Single substitutions in a minibinder against an Arc-like protein

The target was an Arc-like DNA binding domain-containing protein from Stenotrophomonas.

Target sequence: MSQSDPIKSQLRIPATLHQRLVDATAETGRSMNAEIVHRLERSFVPDRPKLTGTLGLRAELAKQREIHQATIEMLSRSVELLNVIKREGRDAPYPGKADGKSVDEAIKQSERTQKVFQDAIDSAELLLMELAVALANGIEVDVEAFRERALSTGAIYP

Starting minibinder, 70 residues: SLSEEVKRQTARLIRNVIRARRAFKAAGDKNVELAIAEFTANQELYAFFESQGGDPEIAREIKRRLAEVA

Predicted starting complex, target first:
């Protein structure tokens, strides 16, 4: 018996908390299930010593960029494979087909998602460059202001 | 750190993608049935990664293992 199968559960979530989760999914780009699982897993992780100041921001940005890069690689491969399916003219399964979506619509949806993550990566790269300059000059950035900028572009998720 | 169950599932899903990708490449990058197989494996890995909140340890393993197949 596979121990990897997810367990299905029904939850009653207060309406205001549910709305906060909906809002969070819009900000993070995760599904509702992924957002809930992420927050639950984070709640069980013991606090760890953090790098602080400019170094801590650099470490956090680099980590989040790594996550976005992995996401883009998987989405990019999906697009490549959908294009093969499209070119070869076969009736093949893909996300949304049962709901009437065309292969072209599936490709466009994946490309829009890629753009969101690519924009976040581009922002993270610019912010990392800014932090590198600050570090080279021995300057500590305003951590709160910098984090807010990174959150606003998706370079860091909450 | 990741649980042993999550580590095992990550490894399994990555192996499925690698196997499917190698089969698709070996057939000349045009076989639709093999493209569907790799697409399915890739989507299963993505869905799992998303279900784990995009955990950076999983992201690093995905990048490390799939770079070796290219």
């Amino acid at each position: 018996m596979s121990q990897s199968d997810p367990i299905k559960s029904q939850l009653r979530i207060p309406a205001t908390l549910h709305q906060r989760l909906v809002d969070a999914t819009a900000e993070t780009g995760r599904s509702m299930n992924a957002e809930i699982v992420h927050r639950l897993e984070r709640s069980f992780v013991p606090d760890r010593p953090k790098l602080t100041g400019t170094l801590g921001l650099r470490a956090e940005l680099a980590k989040q960029r790594e996550i976005h890069q992995a996401t883009i690689e998987m989405l990019s491969r999906s697009v490549e494979l959908l294009n093969v399916i499209k070119r070869e003219g076969r009736d093949a399964p893909y996300p949304g087909k049962a709901d009437g979506k065309s292969v072209d619509e599936a490709i466009k949806q994946s490309e829009r998602t890629q753009k969101v993550f690519q924009d976040a990566i581009d922002s993270a790269e610019l912010l990392l460059m800014e932090l590198a300059v600050a570090l080279a000059n021995g300057i500590e950035v305003d951590v709160e202001a910098f984090r807010e900028r990174a959150l606003s572009t998706g370079a860091i998720y909450p | 750190s990741l649980s042993e169950e999550v580590k095992r599932q990550t490894a399994r899903l990555i192996r499925n993608v690698i196997r499917a990708r190698r089969a698709f490449k070996a057939a000349g990058d045009k076989n639709v049935e093999l493209a569907i197989a790799e697409f399915t494996a890739n989507q299963e890995l993505y869905a799992f990664f998303e279900s784990q909140g995009g955990d950076p340890e999983i992201a690093r393993e995905i990048k490390r293992r799939l770079a070796e197949v290219a």

Every structure and every effect on binding described here was predicted by computer, not measured.

Round 1. K30N, in a binder loop, ranked far lower than the starting design, which remained the incumbent. The lysine had only grazed the target's V84 and E88, and the asparagine variant could not be placed reliably on the target. Losing a positive charge near E88 may have mattered, but such marginal contacts did not explain so large a drop.

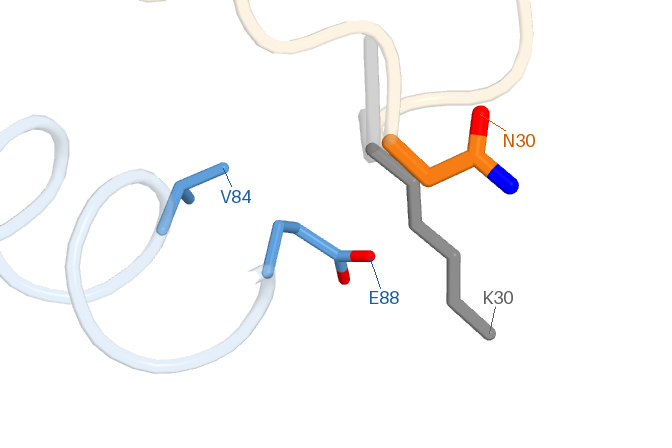
K30N beside target V84 and E88, with the old side chain in gray, the new one in orange and target residues in blue. Here and below, any dashes link polar atoms that lie close in one sampled model; the discussion ignores those that don't recur across predictions.

Round 2. With R21L in helix 1, the design was expected to be a much weaker binder than the incumbent. Binder R21 had rested against target R77 despite their like charges. Leucine removed that possible repulsion, yet no convincing complex emerged, suggesting that arginine's reach or polar tip was worth more than the repulsion cost.

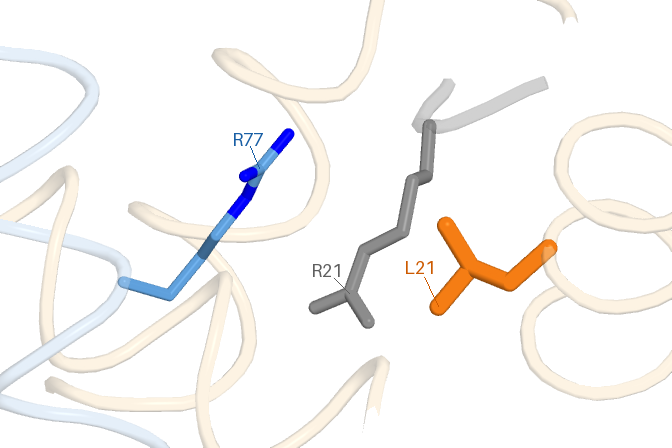
The R21L change, with target R77.

Round 3. N42S, in helix 2, ranked far below the incumbent. The asparagine had hydrogen-bonded to target S78 and to the backbone of target M74. Serine is also polar, but was probably too short to bridge those partners, and the variant's binding position was left uncertain.

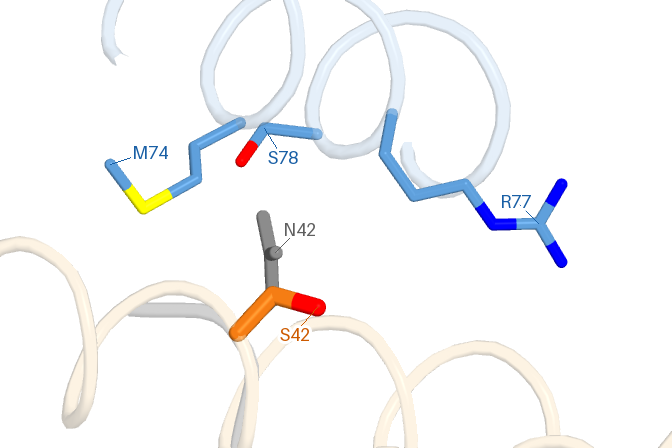
N42S alongside the target's M74, R77 and S78.

Round 4. The helix 2 change F49I gave what was expected to be a weaker binder. Phenylalanine had lain against both I67 and M74 of the target, whereas isoleucine kept only M74. The position stayed hydrophobic, so the likely cost was the ring's reach along the target helix.

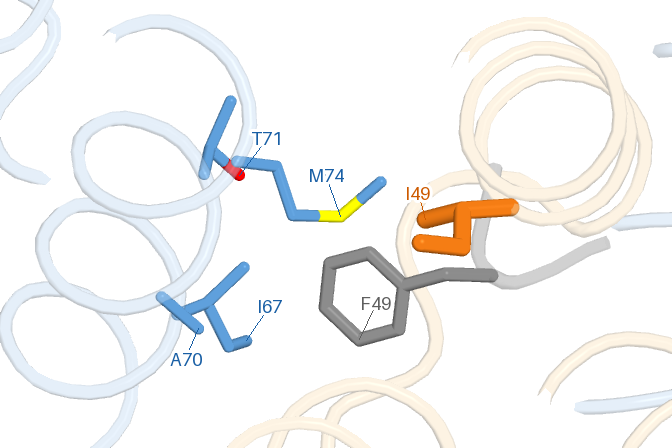
F49I with target I67, A70, T71 and M74.

Round 5. E38M, also in helix 2, ranked far lower. The glutamate had formed a salt bridge with target R77 while leaning on target L81. Methionine could in principle suit the leucine, but it has no charge to offer the arginine, which may be why no dependable complex was predicted.

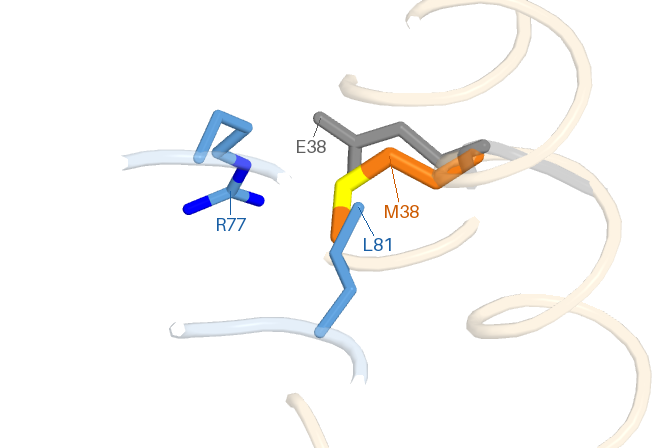
E38M near R77 and L81 of the target.

Round 6. A much weaker binder was expected from N42Q, and the model could not settle on how it would sit. Glutamine retains the amide that had bonded to target S78 and the M74 backbone, but carries it one carbon farther out. Together with the serine result, this suggested that those hydrogen bonds depended on asparagine's particular length.

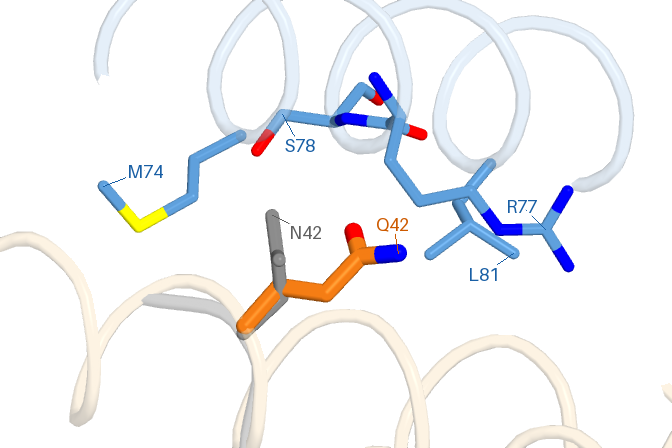
N42Q among target M74, R77, S78 and L81.

Round 7. V32E, near the start of helix 2, ranked far below the incumbent. Valine had nestled against E88 and R90, where the target's helix gives way to a loop. Glutamate might have paired with R90, but no trustworthy arrangement was found. Repulsion from E88 and the loss of a compact nonpolar group were both plausible causes.

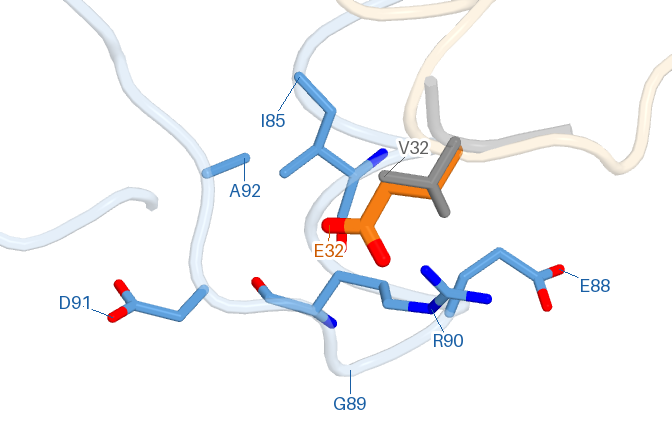
V32E with the target's I85 and the stretch from E88 to A92.

Round 8. Carrying F39S in helix 2, the design was expected to be a far weaker binder. The ring had sat among target S78, L81 and L82 on the helix and Y94 and P95 in the loop. Small, polar serine presumably could not fill that largely hydrophobic space, and the variant lacked a well-defined binding mode.

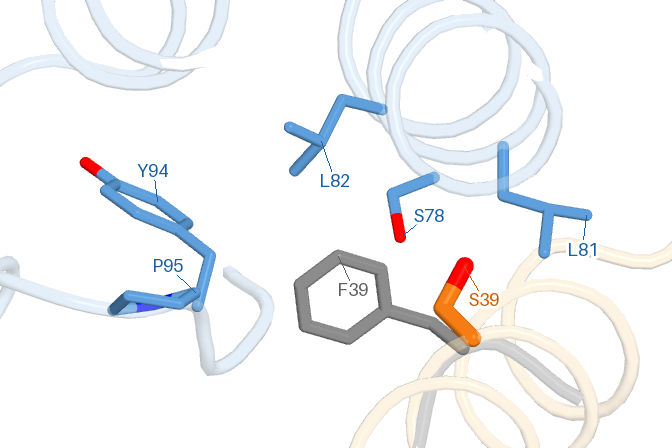
F39S and target residues S78, L81, L82, Y94 and P95.

Round 9. A35H, another helix 2 change, ranked far lower. Alanine's methyl group had touched target V84. Histidine is both bulkier and more polar, and either property could have disturbed a close nonpolar fit, although there was no credible complex in which to check.

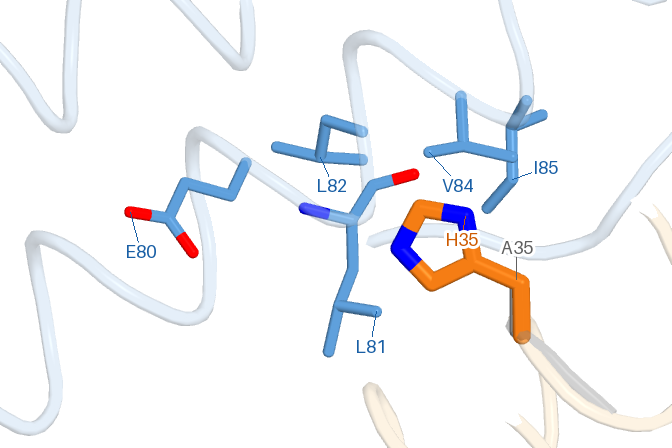
A35H with target E80, L81, L82, V84 and I85.

Round 10. The A35L variant was likewise expected to be a much weaker binder, and its placement was unreliable. Leucine is chemically a good match for target V84, so the more likely problem was size. The two helices may have approached too closely here to admit a branched side chain.

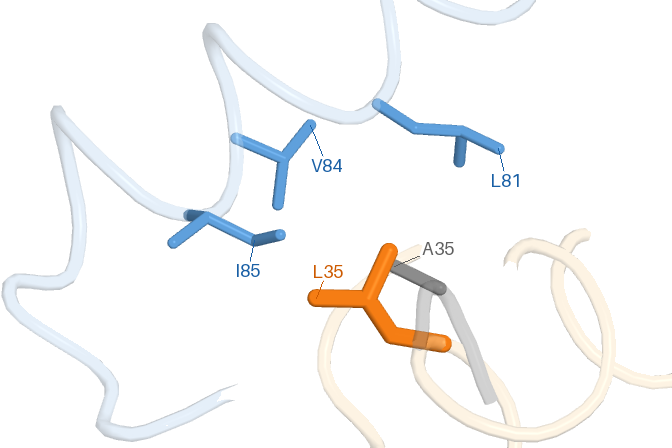
A35L beside the target's L81, V84 and I85.

Round 11. V32D ranked far lower than the incumbent, again without a clear bound arrangement. Like glutamate, aspartate put a negative charge where valine had met target E88 and R90. Since both lengths fared badly, the acidic group or the missing nonpolar surface seemed a better explanation than reach.

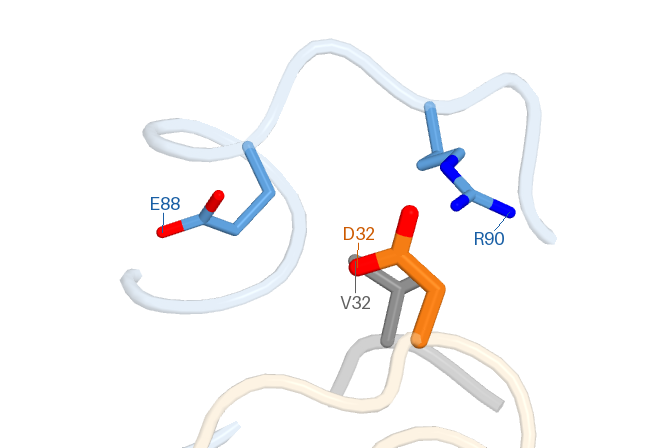
V32D near target E88 and R90.

Round 12. Reversing a charge with E38R produced a design expected to be a much weaker binder. The change replaced the salt-bridge partner of target R77 with another positive residue, and the predicted complex became doubtful. Neutral methionine had also done poorly, so losing the carboxylate was probably enough, even without added repulsion.

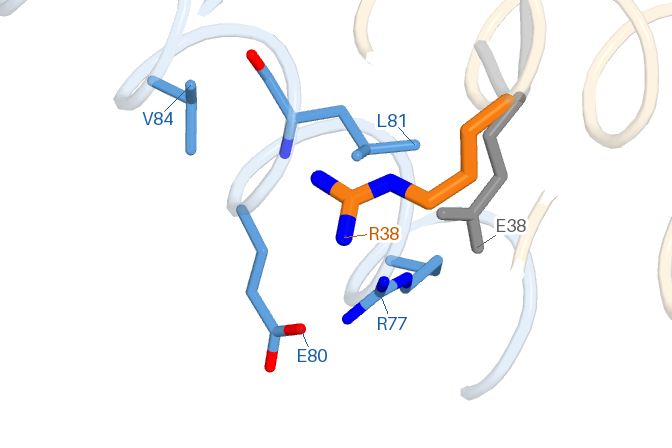
E38R with R77, E80, L81 and V84 of the target.

Round 13. A35S ranked far lower and could not be positioned with any certainty. Serine adds little bulk, but would bring a hydroxyl up against nonpolar target V84. Read with histidine and leucine, the result implied that binder position 35 needed to be both small and nonpolar.

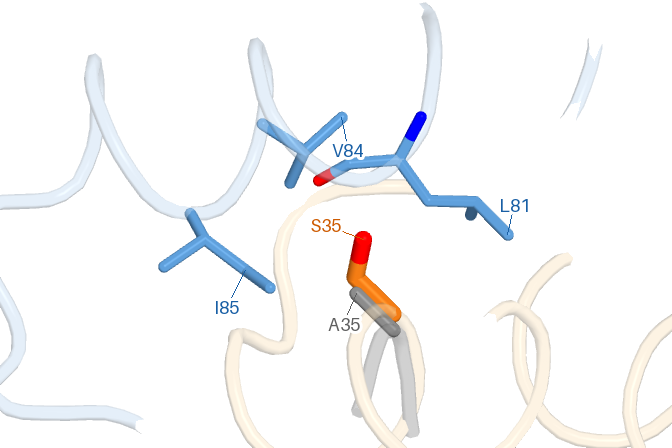
The A35S change and target L81, V84 and I85.

Round 14. R21V was expected to make a far weaker binder than the incumbent, still the starting design. Valine, like leucine, took away the positive charge beside target R77 and yielded no persuasive complex. Shorter hydrophobic residues appeared to be poor substitutes for this arginine, though the R77 contact alone did not show why.

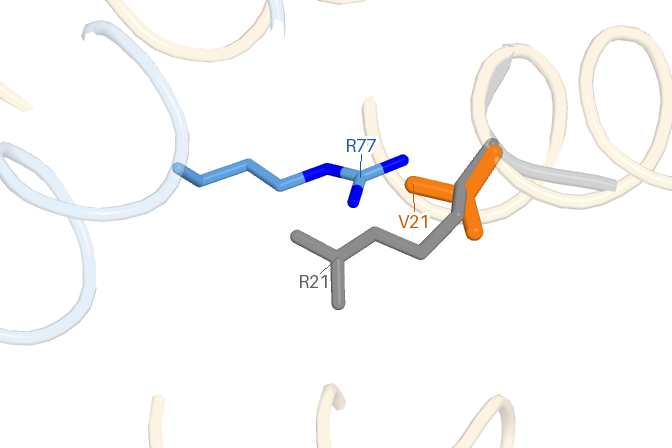
R21V next to the target's R77.

Round 15. K63F, in the binder's helix 3, ranked higher and became the incumbent. Lysine had hydrogen-bonded to target Q69 and touched target A70, while phenylalanine simply lay against Q69. Elsewhere, binder R21 gained a salt bridge with target E73, binder I62 met target A70, and binder L66 reached target E73. The ring may have let the helices settle more favorably, outweighing the lost hydrogen bond.

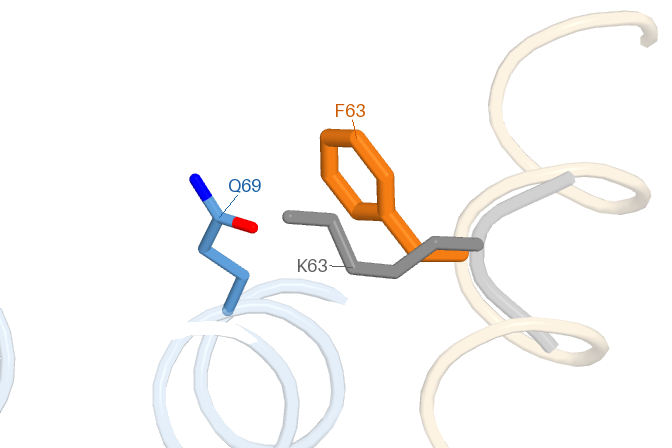
The binder's K63F change with target Q69.

Round 16. Added to the K63F design, the loop change G54P ranked far lower and was dropped. Glycine had only brushed target I67, so direct contact hardly accounted for the loss of a reliable complex. Glycine allows backbone angles that proline cannot adopt, and the change may have distorted the turn between binder helices 2 and 3.

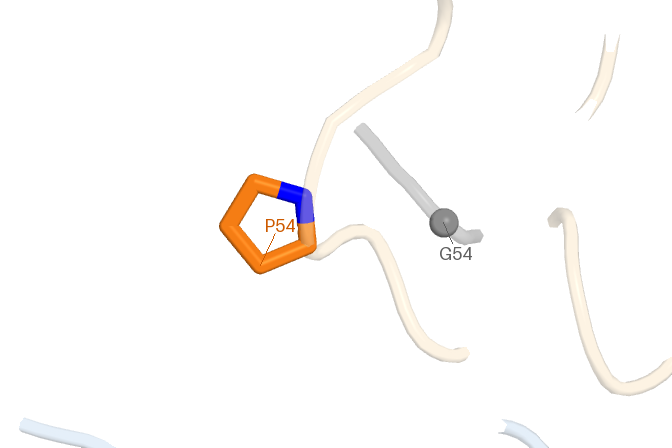
G54P in the binder, with no target residue near enough to be drawn.

Round 17. With P56I in helix 3, the design was expected to be a stronger binder than the K63F incumbent, and the change was kept. Proline had contacted the target's K63 and I67. Isoleucine held on to both and added target E66, while binder A35 picked up target I85. A larger nonpolar surface probably helped, and freeing the backbone from proline may have contributed too.

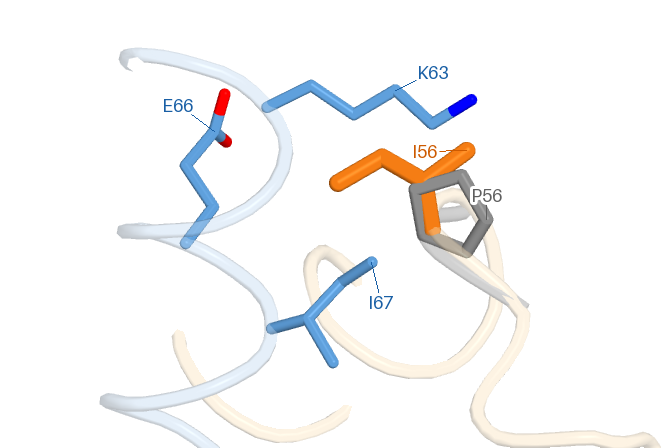
P56I against the target's K63, E66 and I67.

The best design overall was K63F/P56I, which ranked far higher than the start and had a confidently predicted interface.

Final sequence: SLSEEVKRQTARLIRNVIRARRAFKAAGDKNVELAIAEFTANQELYAFFESQGGDIEIAREIFRRLAEVA

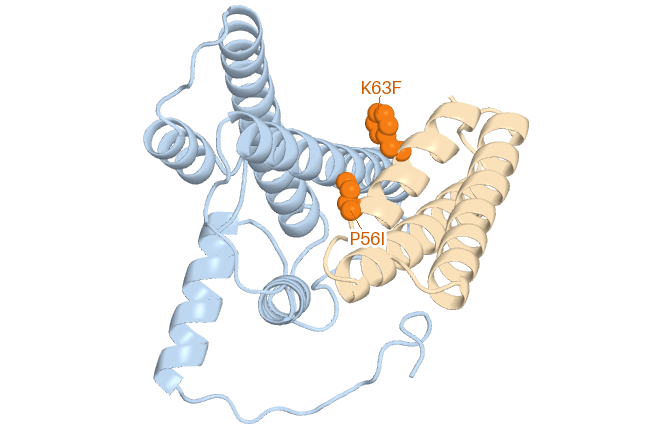
The whole final complex, with the target in pale blue, the binder in pale orange and the changed side chains, I56 and F63, as orange spheres.

The predictions favored a binder that covered the target's helix from K63 to E88 and the loop beyond it, with binder helix 2 carrying much of the interface. They preferred aromatic rings at binder F39, facing target L81, L82 and Y94, and at F49, beside target M74. Compact nonpolar residues suited V32 and A35. The polar needs looked just as specific: asparagine at 42 for target S78 and the M74 backbone, glutamate at 38 for target R77, and arginine at 21, which ended up paired with target E73. Other binder residues, including F24, Q43, Y46 and R60, also made contacts but were never varied.

On helix 3, the predictions favored sizeable hydrophobic side chains, with isoleucine at 56 against target K63, E66 and I67, and phenylalanine at 63 against target Q69. They argued against acids at binder position 32, bulk or polarity at 35, losing the negative charge at 38, removing the rings at 39 and 49, and altering the length at 42. They also disfavored shorter hydrophobic residues at 21, and asparagine at 30 or proline at 54, even though those loop positions scarcely met the target.